The target is a phage tail protein from Chromobacterium.

Target sequence: MKRRTQIQQAIADVIRPLLSPDVLFSLDREEGYEADHLPAVNLCRLSDKPVEAVNHDAALQMRRQLVLSLDLYAEGDARYALLDDIEQGITQALLTREPLGLGGAETISMGEAVFDQETLIAVVCASRIPITIDYTITF

Starting minibinder sequence: MFHGRNIPEDYRRAREETRRGYEEDMARAAAAGDRVEMQLVYARYEAIFDQLRREYPEAKRRAAQ

Computed backbone of the complex, before any changes:
């Protein structure tokens, strides 16, 4: 199993139990949402790029940067408060403990939350928050 | 992507009643310090909420009659 898939799954395993059981949680969801799916959280991939390589005769190590998208969706009168609560819980868990248990030196950071609103059909709001994971692989 | 529609009141009420039950059962398990029961309560209610979401199209159809 590729290292990036292990990292994504480990982050999902940290996130899911933090969420209320009425939250629809998914990995790499491609389908749209209906109002009855909300609140929802989706964790999917944005990019994974090489940053630096160190070439040794016996082994090549490569530092890489994985970016995941944490997509949060809510509807109803309390939608912004719900998004804030979900973001706060996930942020605290990822930044105040080692979430992965993979034995690596992964570094996790969270980026700018970008909000989006749909007001024409239903009262829904969304937040997209990049999660950046710096990690190393050995060939 | 958003595809929002209004949720029927009976479905919204069923979800709220289920959430209240979850909170009660989880609070009881937490007060007892029973980590295994807390995990079982969480999984039980996750399944109940999944079932409610699966049944929503039928509830919407009946409400429209």
């Amino acid at each position: 199993m590729k290292r990036r898939t292990q990292i994504q799954q480990a982050i999902a395993d940290v996130i899911r139990p933090l969420l209320s059981p009425d939250v629809l949680f998914s990995l790499d969801r491609e389908e749209g949402y209906e109002a009855d799916h909300l609140p929802a959280v989706n964790l999917c991939r944005l990019s994974d790029k090489p940053v630096e390589a160190v070439n040794h005769d016996a082994a090549l190590q490569m530092r890489r940067q994985l970016v995941l998208s944490l997509d949060l969706y809510a509807e109803g009168d309390a939608r912004y408060a719900l998004l804030d609560d979900i973001e706060q819980g996930i942020t605290q868990a990822l930044l105040t403990r080692e979430p992965l248990g993979l034995g690596g030196a992964e570094t996790i950071s969270m980026g700018e939350a970008v909000f989006d609103q749909e007001t024409l059909i239903a009262v829904v709001c969304a937040s997209r928050i990049p999660i950046t994971i710096d990690y190393t692989i050995t060939f | 992507m958003f595809h929002g529609r209004n949720i029927p009141e009976d479905y919204r009420r069923a979800r709220e009643e289920t959430r209240r039950g979850y909170e009660e059962d989880m609070a009881r398990a937490a007060a007892a310090g029973d980590r295994v029961e807390m995990q079982l309560v969480y999984a039980r209610y996750e399944a109940i909420f999944d079932q409610l979401r699966r049944e929503y199209p039928e509830a919407k159809r009946r409400a429209a009659q």

Every structure and binding outcome here is a prediction drawn from computed models of the two proteins together, and none is measured.

What happens when the starting binder, our first template, takes F2->H, H3->Y and R19->H? The modelled interaction gets weaker. In the template's N-terminal loop, F2 rests against target V124 and H3 makes a backbone hydrogen bond with target Y33, while R19, in the first helix, forms a salt bridge with target D22. The mutant cannot be placed reliably, so its new contacts are unknown.

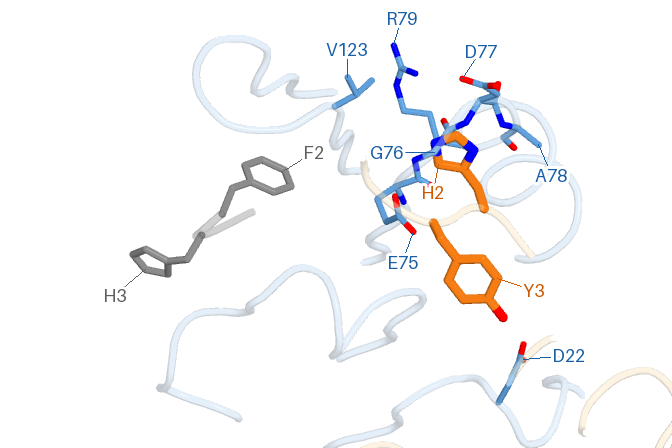
F2->H and H3->Y, laid onto the template's pose near target D22, E75, R79 and V123, with old side chains gray, new ones orange and target residues blue. Dashes in these pictures mark polar contacts in a single prediction; some don't hold up in repeat predictions, and the text doesn't count them.

How does the binder fare with H3->I, R15->A and Y42->F? This mutant is expected to reduce affinity, and its position is uncertain. Binder R15 normally hydrogen-bonds to the backbone of target L38, which alanine's side chain cannot do. Y42, in the second helix, hydrogen-bonds to target R16 and L19, and phenylalanine lacks its hydroxyl. Either loss could matter.

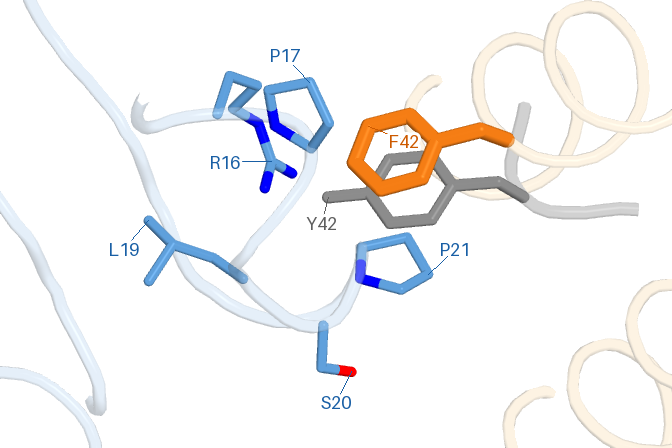
Y42->F beside target R16, P17, L19, S20 and P21.

What about R5->Y, R15->M and R19->F? The mutant is less likely to bind, by the model, and finds no dependable pose. Binder R5 only grazes target A35 and A122, but the other two arginines make polar contacts. Removing three positive charges may be costly against this acid-rich surface.

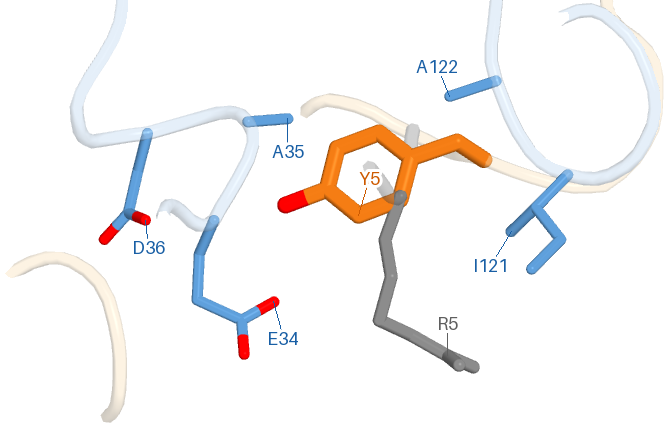
R5->Y, laid onto the template's pose near target E34, A35, D36, I121 and A122.

Suppose the substitutions are F2->N, R5->Y and F49->I? Predicted affinity stays about the same, and the template is kept. Neither new loop residue holds a lasting contact, which suggests that F2's packing is dispensable. In the second helix, F49 covers target P21 and D22, whereas the smaller isoleucine reaches only D22. The binder shifts, and Y42 loses its backbone hydrogen bonds, perhaps offset by new packing of binder Y22 on target S20 and binder E46 on target P21.

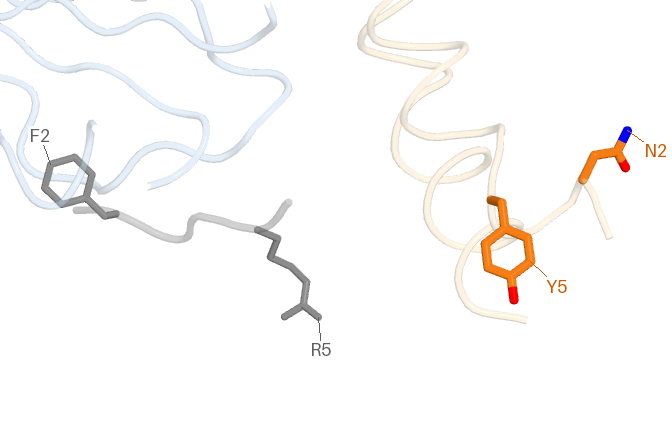
R5->Y and F2->N, with the old binder laid onto the new pose and no target residue near enough to draw.

And if F2->H is paired with F49->L? The modelled interaction weakens, with no trustworthy placement. Both substitutions remove a phenyl ring, one from target V124 and one from target P21 and D22. Yet the previous mutant tolerates losing both rings, so the contacts do not explain the difference.

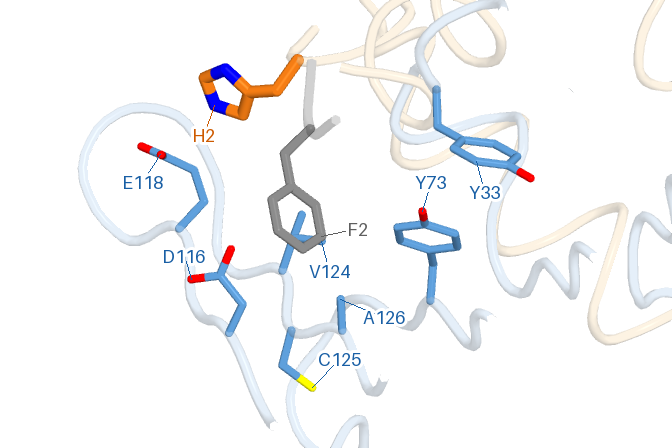
F2->H, laid onto the template's pose near target Y33, Y73 and V124.

Where do R15->F, Y42->L and F49->Q lead? They are expected to reduce affinity. The new side chains at 15 and 42 cannot form hydrogen bonds, and the binder gives up two rings that lie against target P21. With the pose unresolved, we cannot divide the blame.

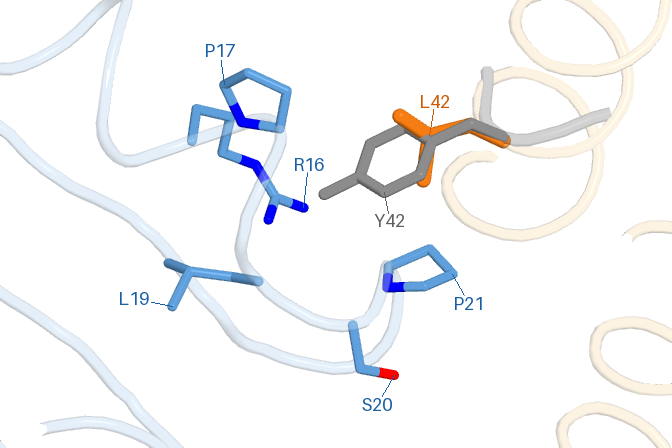
Y42->L, laid onto the template's pose beside target R16, P17, L19, S20 and P21.

What follows from F2->V, E46->F and F49->V? Binding becomes less likely, by the model, and no clear pose emerges. Binder E46 forms a salt bridge with target R16, which phenylalanine cannot replace, and the two valines offer less packing surface than the rings they succeed.

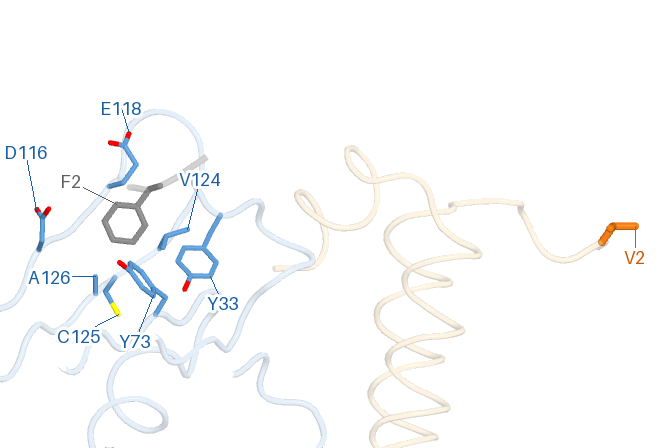
F2->V, laid onto the template's pose near target Y33, Y73 and V124.

Now what of E16->R, Y42->W and P57->S? The modelled interaction gets stronger, and this mutant becomes the template. Binder W42 makes fewer hydrogen bonds than the tyrosine, but keeps the one to the backbone of target L19 and lays its broad ring against target R16 and P21. Binder S57 hydrogen-bonds to target H37 where proline had no stable contact, and removing proline may also ease the helix. Binder position 16 stays clear of the target before and after.

As the pose shifts, binder Y56 gains a hydrogen bond to target D36, binder K60 pairs with target E34, and F2 leaves target V124. No one substitution can claim the gain.

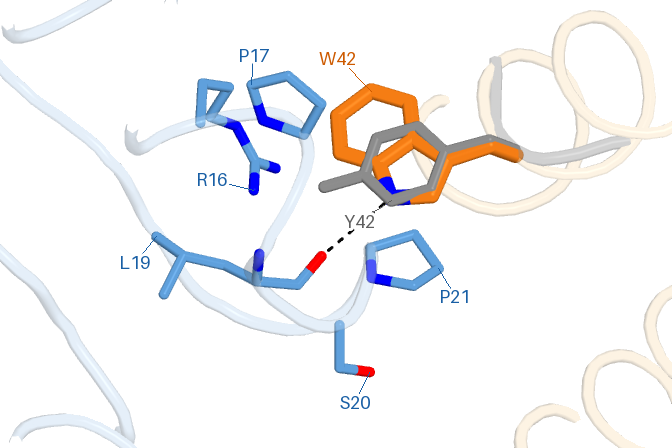
Y42->W beside target R16, P17, L19, S20 and P21.

What do R19->M and S57->G do to this template? They are expected to enhance affinity, and both are carried forward. Binder M19 packs against target D22 in place of a salt bridge, and in this design binder R15 pairs with that aspartate, so a second charge may be unnecessary. G57 gives up the hydrogen bond to target H37, and binder Y56 loses its own to target D36, but binder K60 now pairs with D36 as well as E34.

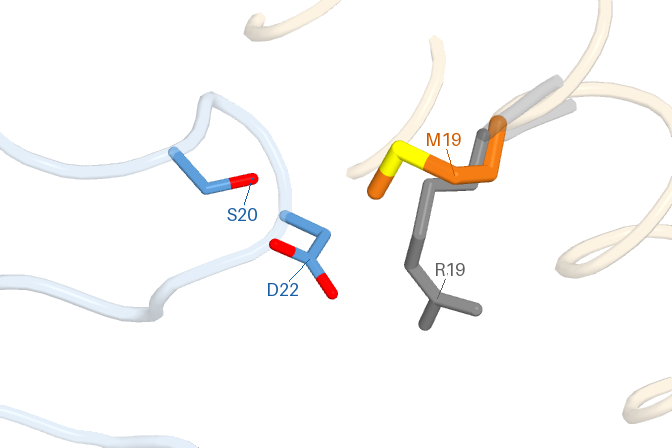
R19->M beside target S20 and D22.

How do M19->Q, Y22->F and E46->D compare? The mutant is less likely to bind, by the model. Binder Q19 merely brushes target S20 and D22, while F22 preserves the tyrosine's packing on target P21. The shorter D46 still pairs with target R16 but no longer reaches P21. Binder R12 and R15 gain polar contacts around target D36 as Y11 and K60 lose theirs, so poorer packing is one plausible cause.

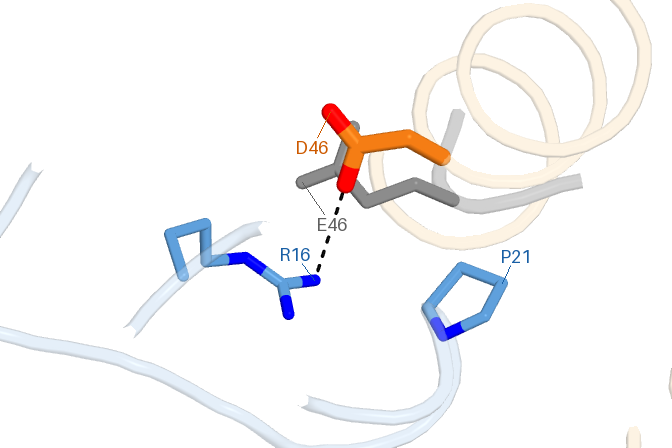
E46->D beside target R16 and P21.

What if the binder carries M19->H, Y45->H and E46->L? The modelled interaction gets much weaker. Packing persists, with binder H19 on target D22 and both H45 and L46 on target P21, and binder W42 even adds target P17. The evident loss is the salt bridge from position 46 to target R16, although the polar histidines may also be poorer packing partners.

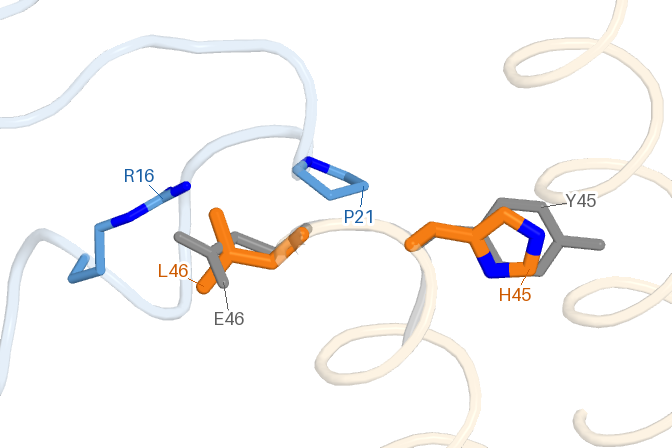
E46->L and Y45->H beside target R16 and P21.

What happens when Y22->F and E46->D come with R15->Q? Expected affinity falls sharply, and the binder has no settled pose. The same pair alongside M19->Q costs less and still yields a defined complex. That comparison points toward binder R15, since neutral glutamine cannot maintain its salt bridge with target D22.

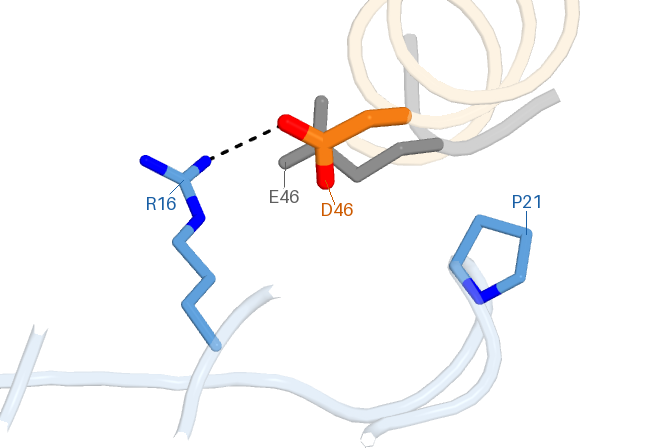
E46->D near target R16 and P21.

How about R15->Y, Y45->T and K60->R? This mutant is far less likely to bind, by the model, and cannot be positioned with confidence. Tyrosine removes the charge facing target D22, and threonine offers target P21 much less surface than a ring. Arginine retains K60's charge, but whether it still reaches target E34 and D36 is unknown.

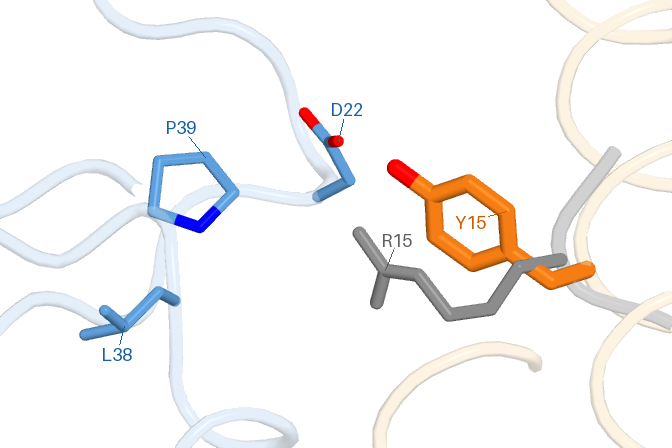
R15->Y, laid onto the template's pose near target D22, L38 and P39.

What is the effect of Y11->F, F49->R and K60->M? They are expected to reduce affinity greatly, leaving the pose in doubt. Binder Y11 packs on target D36 and hydrogen-bonds to its backbone, presumably through the hydroxyl that phenylalanine lacks. R49 puts a charge where a ring covered target P21, and M60 cannot form salt bridges with target E34 and D36.

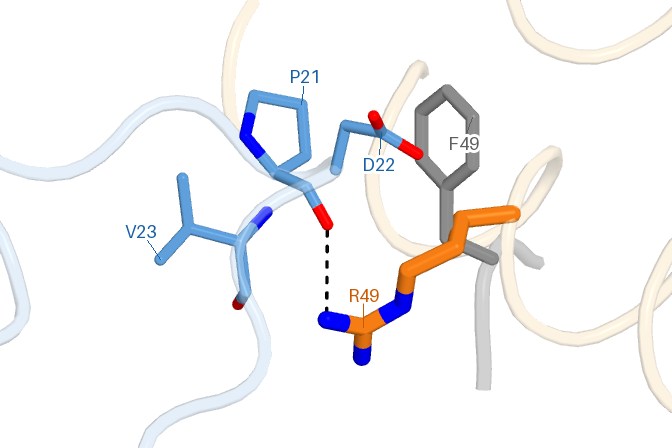
F49->R beside target P21, D22 and V23.

And Y22->V, Y45->F and K60->A? The modelled interaction weakens greatly, and no reliable complex appears. Both binder tyrosines lie against target P21; phenylalanine keeps a ring there, but valine does not. Alanine also removes the lysine's salt bridges, so lost packing and lost charge may both contribute.

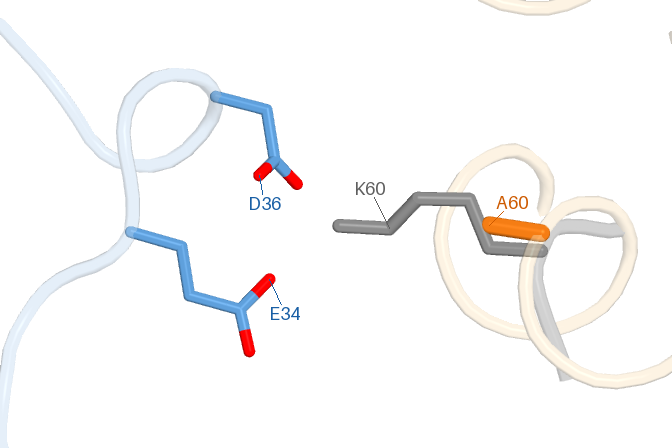
K60->A, laid onto the template's pose near target E34 and D36.

What comes of R15->S, E46->Q and F49->T? Binding is much less likely, by the model, and the placement is uncertain. These substitutions neutralize the binder's partners for target D22 and R16 while shrinking the side chain over target P21. Small or neutral polar groups probably cannot do all those jobs.

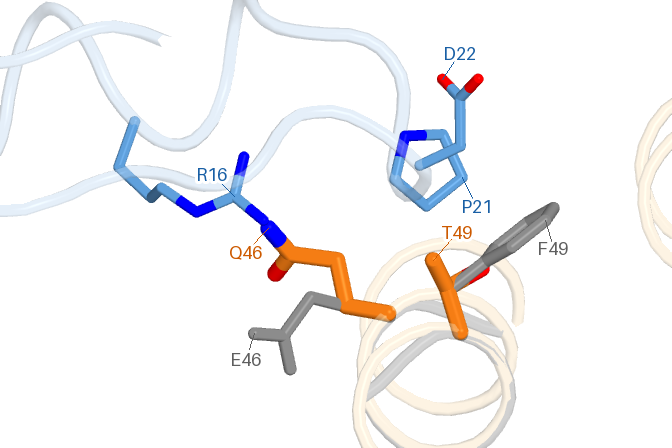
E46->Q and F49->T, laid onto the template's pose near target R16, P21 and D22.

What do we get from G21->R, Y56->H and G57->S? The mutant is expected to enhance affinity and becomes the template. Binder H56 keeps the packing on target D36 and adds a hydrogen bond to target H37. Serine returns at 57, now hydrogen-bonding to target E34. Binder position 21 has no lasting contact either way, though replacing glycine may steady the first helix.

Nearby, binder R12 pairs with target D36 as K60 lets it go. Binder Y11 loses its hydrogen bond but gains packing on target H37, and binder R15 adds a hydrogen bond to the backbone of target D22. The gain belongs to the three substitutions together.

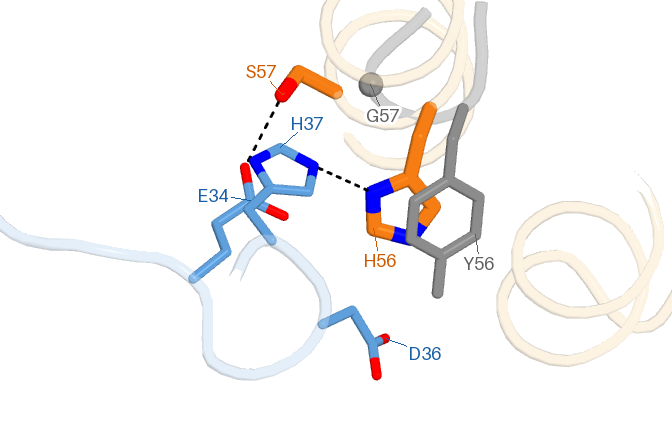
Y56->H and G57->S beside target E34, D36 and H37.

This mutant is the best design overall, with a confidently modelled interface and much stronger predicted binding than the start. It carries E16->R, R19->M, G21->R, Y42->W, Y56->H and P57->S.

Final sequence: MFHGRNIPEDYRRARRETMRRYEEDMARAAAAGDRVEMQLVWARYEAIFDQLRREHSEAKRRAAQ

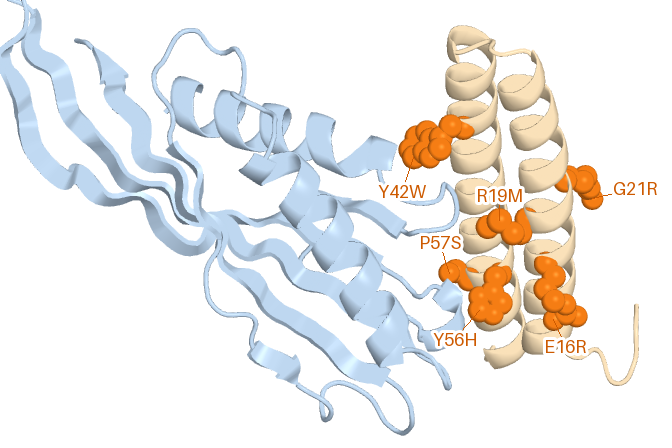
The whole final complex, with the target pale blue, the binder pale orange and side chains that differ from the start as orange spheres.

So what does this target want from a binder? The predictions favor aromatic side chains at binder positions 22, 42, 45 and 49 around target P21, with W42 also reaching target R16 and the backbone of L19. Around target D22, they favor methionine at 19 for packing and arginines at 15 and 53, which can hydrogen-bond to exposed backbone. At target E34, D36 and H37, they favor positive charges at binder 12 and 60, packing from Y11, and hydrogen bonds from H56 and S57. The binder's N-terminal loop makes no steady contact in the final complex.

The models argue against replacing binder R15, neutralizing K60 or stripping several rings from around target P21. Binder E46 also seems worth keeping, since every mutant that changes it is predicted to bind less well, although its salt bridge is not among the final contacts. Because all these substitutions come in combinations, each preference remains an inference.